Biochemist: A phenylalanine is the only aromatic residue in this largely helical site on a bacterial four helix bundle protein. We are pairing it with a nanobody, numbered sequentially along its chain.

The target: MNSVAYDKAFSFALDIIELYKNLTLKKREYVLSKQILRSGTSIGANIKEGINGQSKKDFLSKISIALKEAEETEYWIELLRYSNYIDDKTSSLLLENCKEIIKILVTTIKTTKMNLKL

The starting nanobody: QVQLVESGGGLVQAGGSLRLSCAASGRTFSIKLMGWFRQAPGKEREFVAVVRIITGDTDYAHSVKGRFTISRDNAKNTVYLQMNSLKPEDTAVYYCAVRAYGYDGRLIVYWGQGTQVTVSS

Predicted structure:
């Protein structure tokens, strides 16, 4: 896997796993932490499935799911911030990285849709 | 993949203070830990301090607890080591180190070139 999106998404998933351990072990938060773990680790998983897919339509489908997972993860980060489970330094870094992945996925979807119309 | 530049070393009197800086560049999104090690002449490199980039959690060698503080500036991809109440035994070359996700998918440790700290009595 050599895509920039996958590289960033895998690194982001490692950040989410570290956050999950902190939330569960140090903050005893067990509900929102599970939600962000699922959505945050699913971004890279769907990108990988899309890259290994057999058609441009399969790729578009999986990248679209990855985008939805990234947008959901953005929501969980905001909830954790405003509920004071994570501080501003942590939430700002996670949001910056998540938004960069979203930008790449949005551009990829637009380009793929254009190519399919041609 | 990750490049490190240390600064802030020098000569200081016992009881004095120094602040070390380590700026990271390259694949900074991949950095998971940043920290400091030191090596005195004739001794092995030893752990000093570390910070986890996402959580802000820190850990320190027992010999520096209460005197040294590691902190981070994520916007600058920089960590600092504030060294107070310096002792002659703190004399060493101080190395910045990071643990980062590499191109091959493994966590890799990158080292800076080191900065000399000399504490005179």
């Amino acid at each position: 896997m050599n895509s920039v999106a996958y590289d960033k998404a895998f690194s982001f998933a490692l950040d989410i796993i570290e956050l999950y351990k902190n939330l569960t072990l140090k903050k005893r938060e067990y509900v929102l932490s599970k939600q962000i773990l699922r959505s945050g680790t699913s971004i890279g998983a769907n990108i990988k499935e899309g890259i290994n897919g057999q058609s441009k339509k399969d790729f578009l489908s999986k990248i679209s799911i990855a985008l939805k997972e990234a947008e959901e993860t953005e929501y969980w980060i905001e909830l954790l911030r405003y509920s004071n489970y994570i501080d501003d330094k942590t939430s700002s870094l996670l949001l910056e990285n998540c938004k960069e992945i979203i930008k790449i996925l949005v551009t990829t979807i637009k380009t793929t849709k254009m190519n399919l119309k041609l | 993949q990750v490049q490190l530049v240390e600064s802030g070393g020098g000569l200081v009197q016992a009881g004095g203070s120094l602040r070390l800086s380590c700026a990271a560049s390259g694949r900074t999104f991949s950095i998971k830990l940043m920290g400091w090690f030191r090596q005195a002449p004739g001794k092995e490199r030893e752990f000093v301090a570390v910070v986890r980039i996402i959580t802000g959690d820190t850990d320190y060698a027992h010999s520096v607890k209460g005197r040294f503080t590691i902190s981070r500036d994520n916007a600058k991809n920089t960590v600092y080591l504030q060294m107070n109440s310096l002792k002659p035994e703190d004399t060493a070359v101080y190395y910045c180190a990071v643990r980062a996700y590499g191109y091959d998918g493994r966590l890799i440790v990158y080292w800076g070139q080191g900065t000399q700290v000399t504490v005179s009595s």

Structural biologist: All structures and binding effects here are computed, not measured. Each trial alters the binder in the best design so far, and swaps carry forward only if predicted binding improves.

Biochemist: First is F29Y+T55I. In CDR1, Phe29 rests against the target's Asp7, Lys8 and Ser11; in CDR2, Thr55 meets its Glu18 and Asn22. Can you summarise the consequence?

Structural biologist: Enhanced predicted binding, so both stay. Tyr29 adds a hydrogen bond to the target's Asp7, and the greasier Ile55 reaches its Leu19. Either could be responsible.

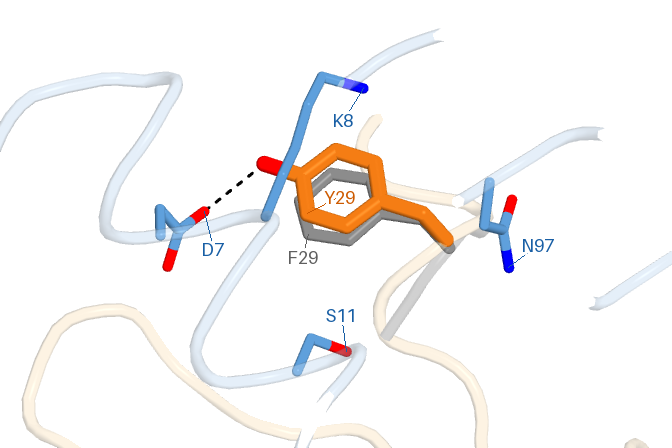
F29Y beside the target's Asp7, Lys8 and Ser11, with the old side chain gray, the new orange and target residues blue. Each close-up shows one of several predicted models, with close polar atoms joined by dashes; the text counts only contacts that most of the models share.

Biochemist: Could I54L+Y101I boost predicted binding? Ile54 touches the target's Asp15, Leu93 and Leu94, and CDR3's Tyr101 covers its Phe10, Ser11 and Leu14.

Structural biologist: Yes, it is predicted to, and both carry forward. Leu54 spreads to the target's Glu18, Leu19 and Thr90, keeping a backbone hydrogen bond to Thr90, while Ile101 holds Phe10 and Leu14. Branching farther from the backbone may suit this hollow between helices.

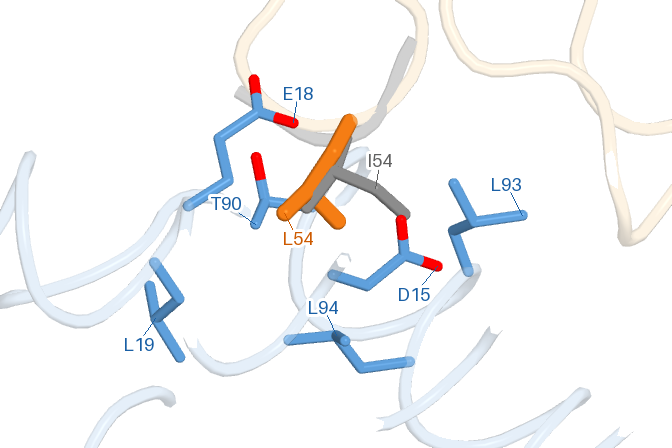
I54L among the target's Asp15, Glu18, Leu19, Thr90, Leu93 and Leu94.

Biochemist: What is I53M+L54I likely to do? Ile53 only grazes the target's Leu93, while Leu54 has that broad footprint.

Structural biologist: Diminish predicted binding greatly. Met53 still only grazes, and Ile54 loses the target's Glu18, Leu19 and Thr90. The binder's Arg27 also loses its salt bridge to Asp7, suggesting a wider shift.

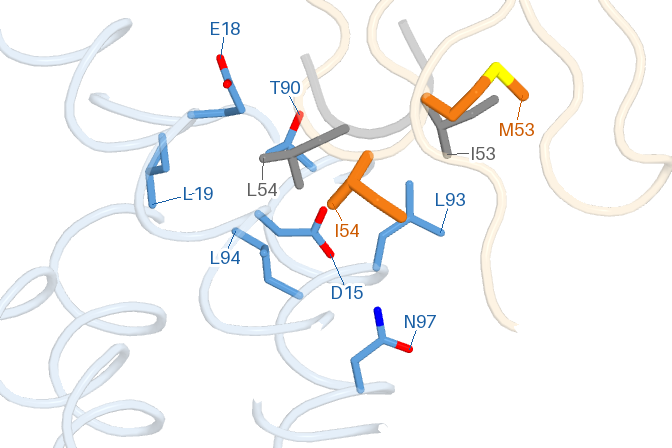
L54I and I53M near the target's Leu19, Thr90 and Leu93.

Biochemist: Compare I55T+I101E with the best design so far. Ile55 lies against the target's Glu18 and Asn22, Ile101 against its Phe10 and Leu14. Which is predicted to bind more tightly?

Structural biologist: The best design so far, by a wide predicted margin. Thr55 keeps only Asn22. Glu101 puts a negative charge on a hydrophobic patch and near the target's Asp7, probably a poor fit on both grounds.

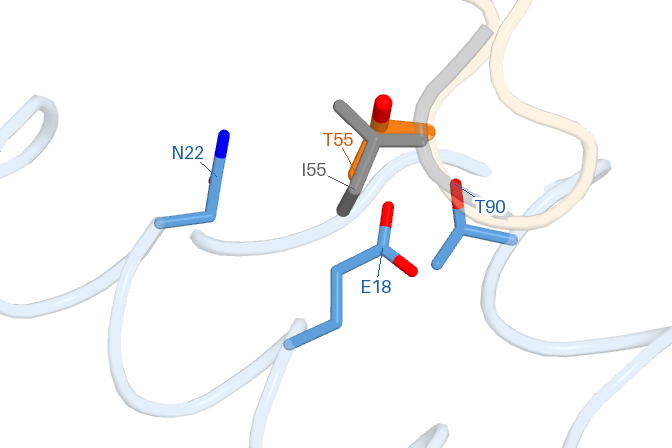
I55T beside the target's Glu18 and Asn22.

Biochemist: In what direction, if any, would Y103W+L107P move predicted binding? In CDR3, Tyr103 touches the target's Asp7, and Leu107 has no lasting contact.

Structural biologist: Upward in the predictions, so both are kept. The larger ring of Trp103 adds the target's Val4, plausibly burying more nonpolar surface. Pro107 makes no lasting contact but might stiffen the loop.

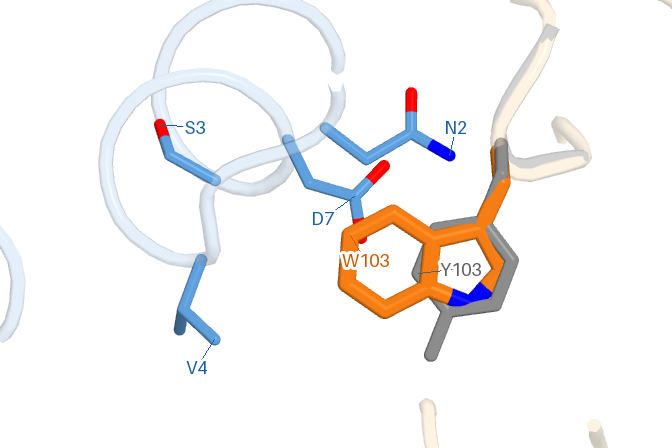
Y103W near the target's Val4 and Asp7.

Biochemist: Sum up I55L+D57N. Ile55 meets the target's Glu18 and Asn22, and CDR2's Asp57 forms a salt bridge with its Lys26.

Structural biologist: Essentially unaltered predicted binding, so neither is adopted. Leu55 keeps the same neighbours, while neutral Asn57 gives up the bridge. That pairing may be worth little, unless leucine compensates.

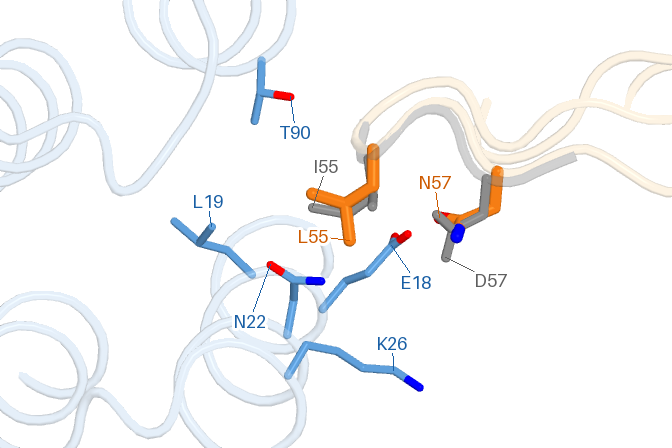
I55L and D57N by the target's Glu18, Asn22 and Lys26.

Biochemist: Could R27Y+S30G, in CDR1, strengthen predicted binding? Arg27 pairs with the target's Asp7, and Ser30 brushes its Ser11.

Structural biologist: No, it is predicted to reduce binding sharply. Gly30 still brushes Ser11, but Tyr27 finds no stable partner, and the binder's Tyr29 loses its hydrogen bonds to Asp7 and Ser11. Removing the charge may unsettle the loop, as might glycine's flexibility.

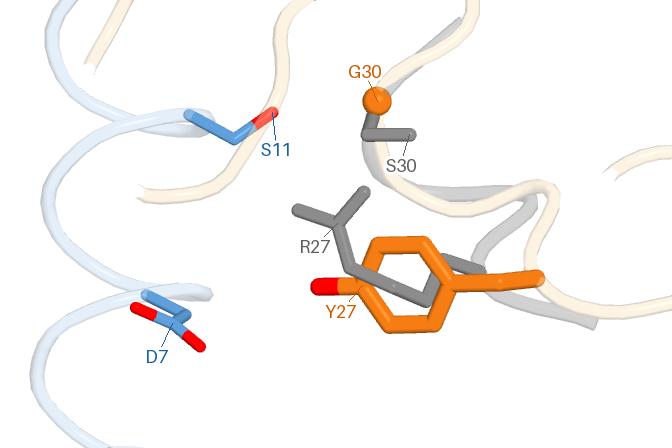
R27Y and S30G near the target's Asp7 and Ser11.

Biochemist: What should L54I+I55T do? Leu54 now spans the target's Asp15, Glu18, Leu19, Thr90, Leu93 and Leu94, with Ile55 alongside at Glu18 and Asn22.

Structural biologist: It is expected to diminish binding. Thr55 keeps those neighbours, but Ile54 retains only Asp15, Leu93 and the backbone bond to Thr90. Isoleucine seems to fill the hollow less well.

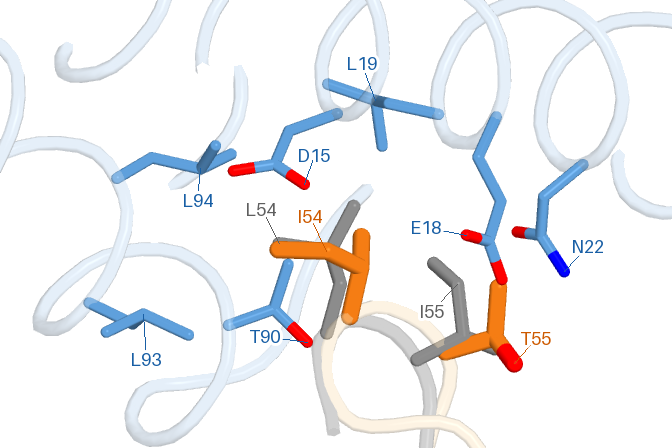
L54I and I55T among the target's Asp15, Glu18, Asn22 and Leu93.

Biochemist: Which is expected to bind more tightly, K32N+I101W or the best design so far? CDR1's Lys32 hydrogen-bonds to the target's Ser11 and pairs with its Asp15; Ile101 covers its Phe10 and Leu14.

Structural biologist: The best design so far is predicted to. Asn32, shorter and uncharged, loses those links. Trp101 touches only Leu14, so extra bulk apparently buys no extra packing.

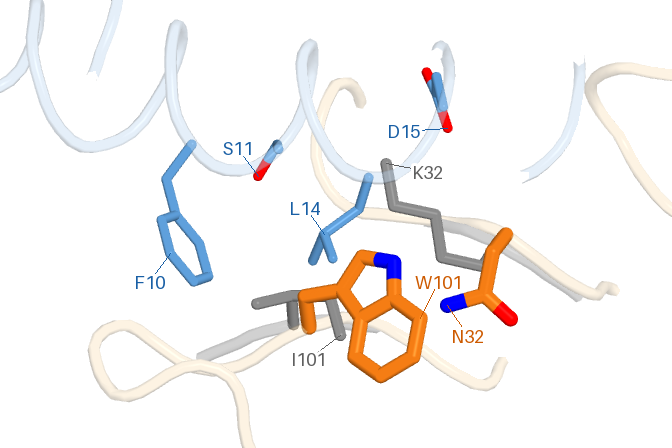
I101W and K32N by the target's Phe10, Ser11, Leu14 and Asp15.

Biochemist: Which way would L54G+I55R move things? Leu54 fills the hollow by the target's Leu19 and Leu94, and Ile55 meets its Glu18 and Asn22.

Structural biologist: Steeply downward in predicted binding. No reliable docking arrangement emerges, so new contacts cannot be read. Glycine presumably leaves the hollow empty, though arginine could contribute too.

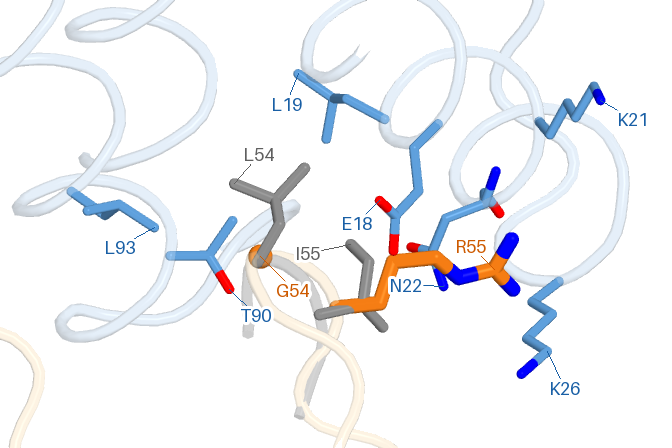
L54G and I55R, overlaid on the earlier design's pose, near the target's Glu18, Leu19, Asn22 and Leu93.

Biochemist: What is the consequence of Y29S+G105M? Tyr29 lies along the target's Asp7 and Lys8, hydrogen-bonding to Asp7, while CDR3's Gly105 skims its Phe10.

Structural biologist: Much reduced predicted binding. Ser29 keeps only the backbone bond to the target's Ser11, while Met105 gains Tyr6, Asp7 and Phe10. Losing the ring may outweigh that gain, or methionine may crowd the loop.

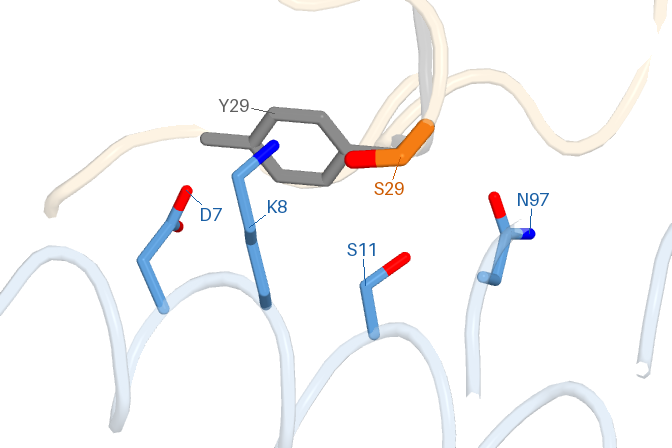
Y29S beside the target's Asp7, Lys8 and Ser11.

Biochemist: Could I55T+W103G improve predicted binding? Ile55 touches the target's Glu18 and Asn22, and Trp103 its Val4 and Asp7.

Structural biologist: No, the modelled binding weakens. Thr55 keeps only Glu18, and Gly103 hardly reaches Asp7. Both swaps remove nonpolar surface, a plausible cause.

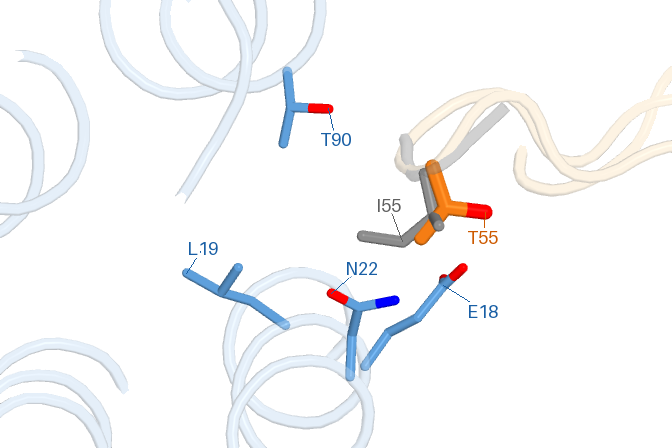
I55T near the target's Glu18 and Asn22.

Biochemist: What is L54I+D57N likely to do, given Leu54 in the target's hollow and Asp57 paired with its Lys26?

Structural biologist: Lower predicted binding. Ile54 again misses the target's Glu18 and Leu19, and Asn57 drops the bridge. Since D57N was tolerated alongside I55L, isoleucine is the likelier cause.

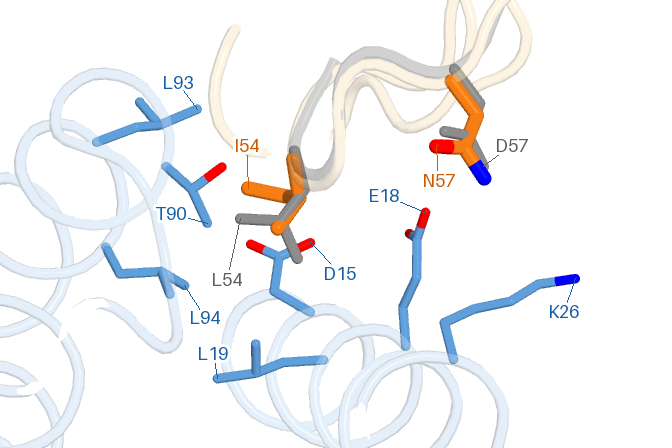
L54I and D57N near the target's Glu18, Leu19, Lys26 and Leu94.

Biochemist: How does L54G+G105P compare with the best design so far? Leu54 nestles among the target's leucines, and Gly105 skims its Phe10.

Structural biologist: The best design so far is predicted to bind far more tightly. Again the variant cannot be placed reliably. The shared Gly54 points to the emptied hollow, although proline might also distort CDR3.

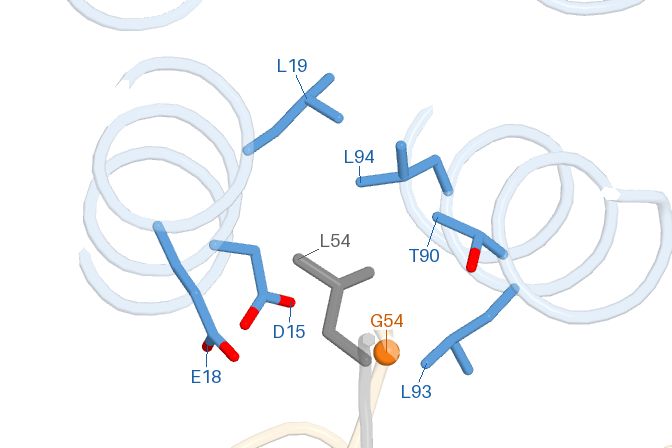
L54G, overlaid on the earlier design's pose, by the target's Leu19, Leu93 and Leu94.

Biochemist: Where would R27Y+I101L take predicted binding? Arg27 bridges to the target's Asp7, and Ile101 covers its Phe10 and Leu14.

Structural biologist: Far downward, as modelled. Tyr27 has no lasting contact, and the binder's Tyr29 again loses its bond to Asp7. Leu101 trades Phe10 for Ser11. The recurring loss suggests Arg27 helps position CDR1.

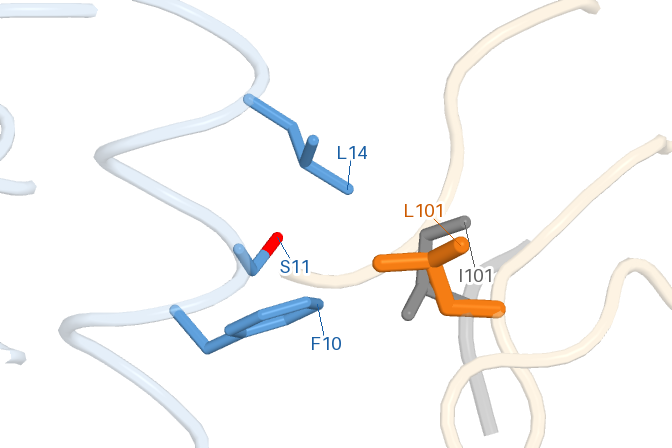
I101L by the target's Phe10, Ser11 and Leu14.

Biochemist: Summarise K32Y+W103S. Lys32 engages the target's Ser11 and Asp15, and Trp103 its Val4 and Asp7.

Structural biologist: Greatly reduced predicted binding. Tyr32 holds nothing steadily, and Ser103 scarcely meets Asp7. As in the Asn32 variant, the binder's Tyr29 loses its backbone bond to Ser11, so lysine may support its neighbour too.

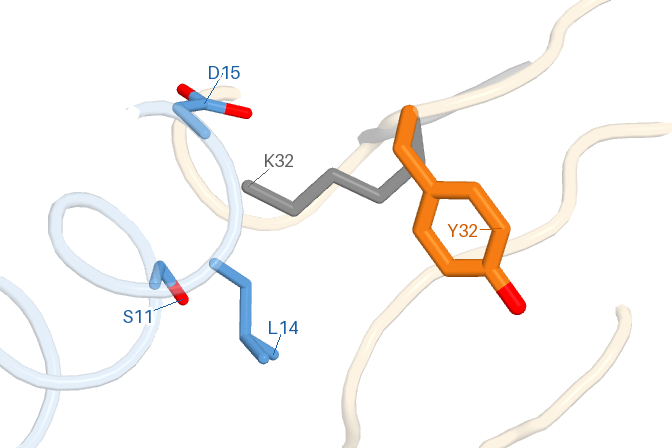
K32Y near the target's Ser11, Leu14 and Asp15.

Biochemist: Could R27K+I55F boost predicted binding? Arg27 pairs with the target's Asp7, and Ile55 rests on its Glu18 and Asn22.

Structural biologist: No, it is expected to reduce it. Lys27 keeps the bridge and Phe55 adds the target's Leu19 and Thr90, but the binder's Leu54 loses Leu19 and its Asn74 loses Leu93. The ring may crowd Leu54, or lysine may be an imperfect substitute.

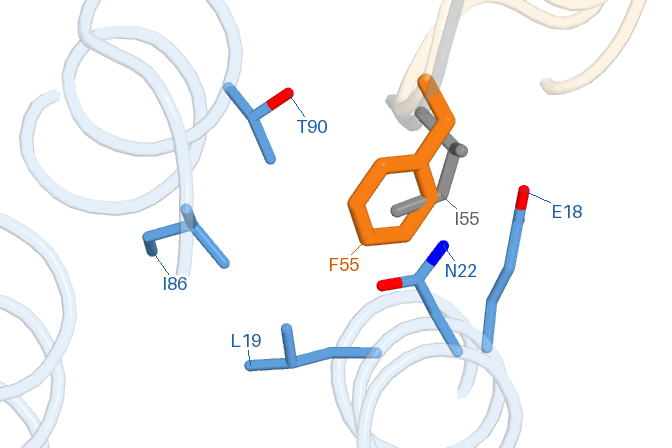
I55F among the target's Glu18, Leu19, Asn22 and Thr90.

Biochemist: What would Y29F+L54M do? Tyr29 hydrogen-bonds to the target's Asp7, and Leu54 spans the hollow from its Asp15 to Leu94.

Structural biologist: Diminish predicted binding. Phe29 keeps its packing but lacks the hydroxyl for that bond. Met54 reproduces leucine's contacts, so these cannot explain any cost there. The hydroxyl may matter, as may methionine's flexibility.

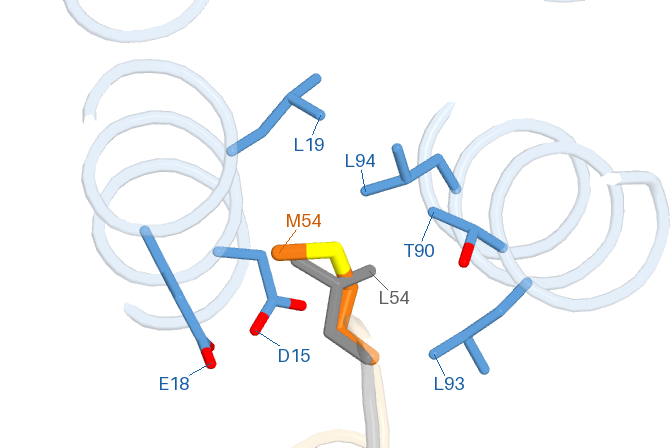
L54M among the target's Asp15, Glu18, Leu19, Thr90, Leu93 and Leu94.

Biochemist: Which design comes out best overall?

Structural biologist: The one carrying F29Y+I54L+T55I+Y101I+Y103W+L107P. It is predicted to bind far better than the start, with a confidently modelled interface.

Its sequence: QVQLVESGGGLVQAGGSLRLSCAASGRTYSIKLMGWFRQAPGKEREFVAVVRILIGDTDYAHSVKGRFTISRDNAKNTVYLQMNSLKPEDTAVYYCAVRAIGWDGRPIVYWGQGTQVTVSS

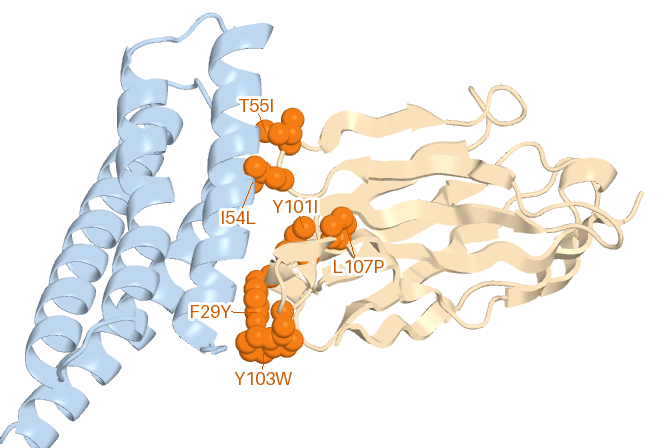
The final complex, with the target pale blue, the binder pale orange and side chains that differ from the start as orange spheres.

Biochemist: So what does this target want from a binder?

Structural biologist: The predictions favor leucine at binder position 54, between the target's Leu19, Leu93 and Leu94, and isoleucine or perhaps leucine at 55. In CDR3 they favor Ile101 against the target's Phe10 and Leu14, and Trp103 against its Val4 and Asp7.

Along the target's acidic stripe, they favor the binder's Arg27 and Tyr29 at Asp7, and Lys32 at Ser11 and Asp15. The binder's Arg52 pairs with Glu18 but is untested, while its Asp57 looks more dispensable.

They disfavor glycine or isoleucine at 54, losing the positive charge at 27 or 32, small residues at 29 or 103, and an acid at 101. Because the swaps come in pairs, each individual preference remains an inference.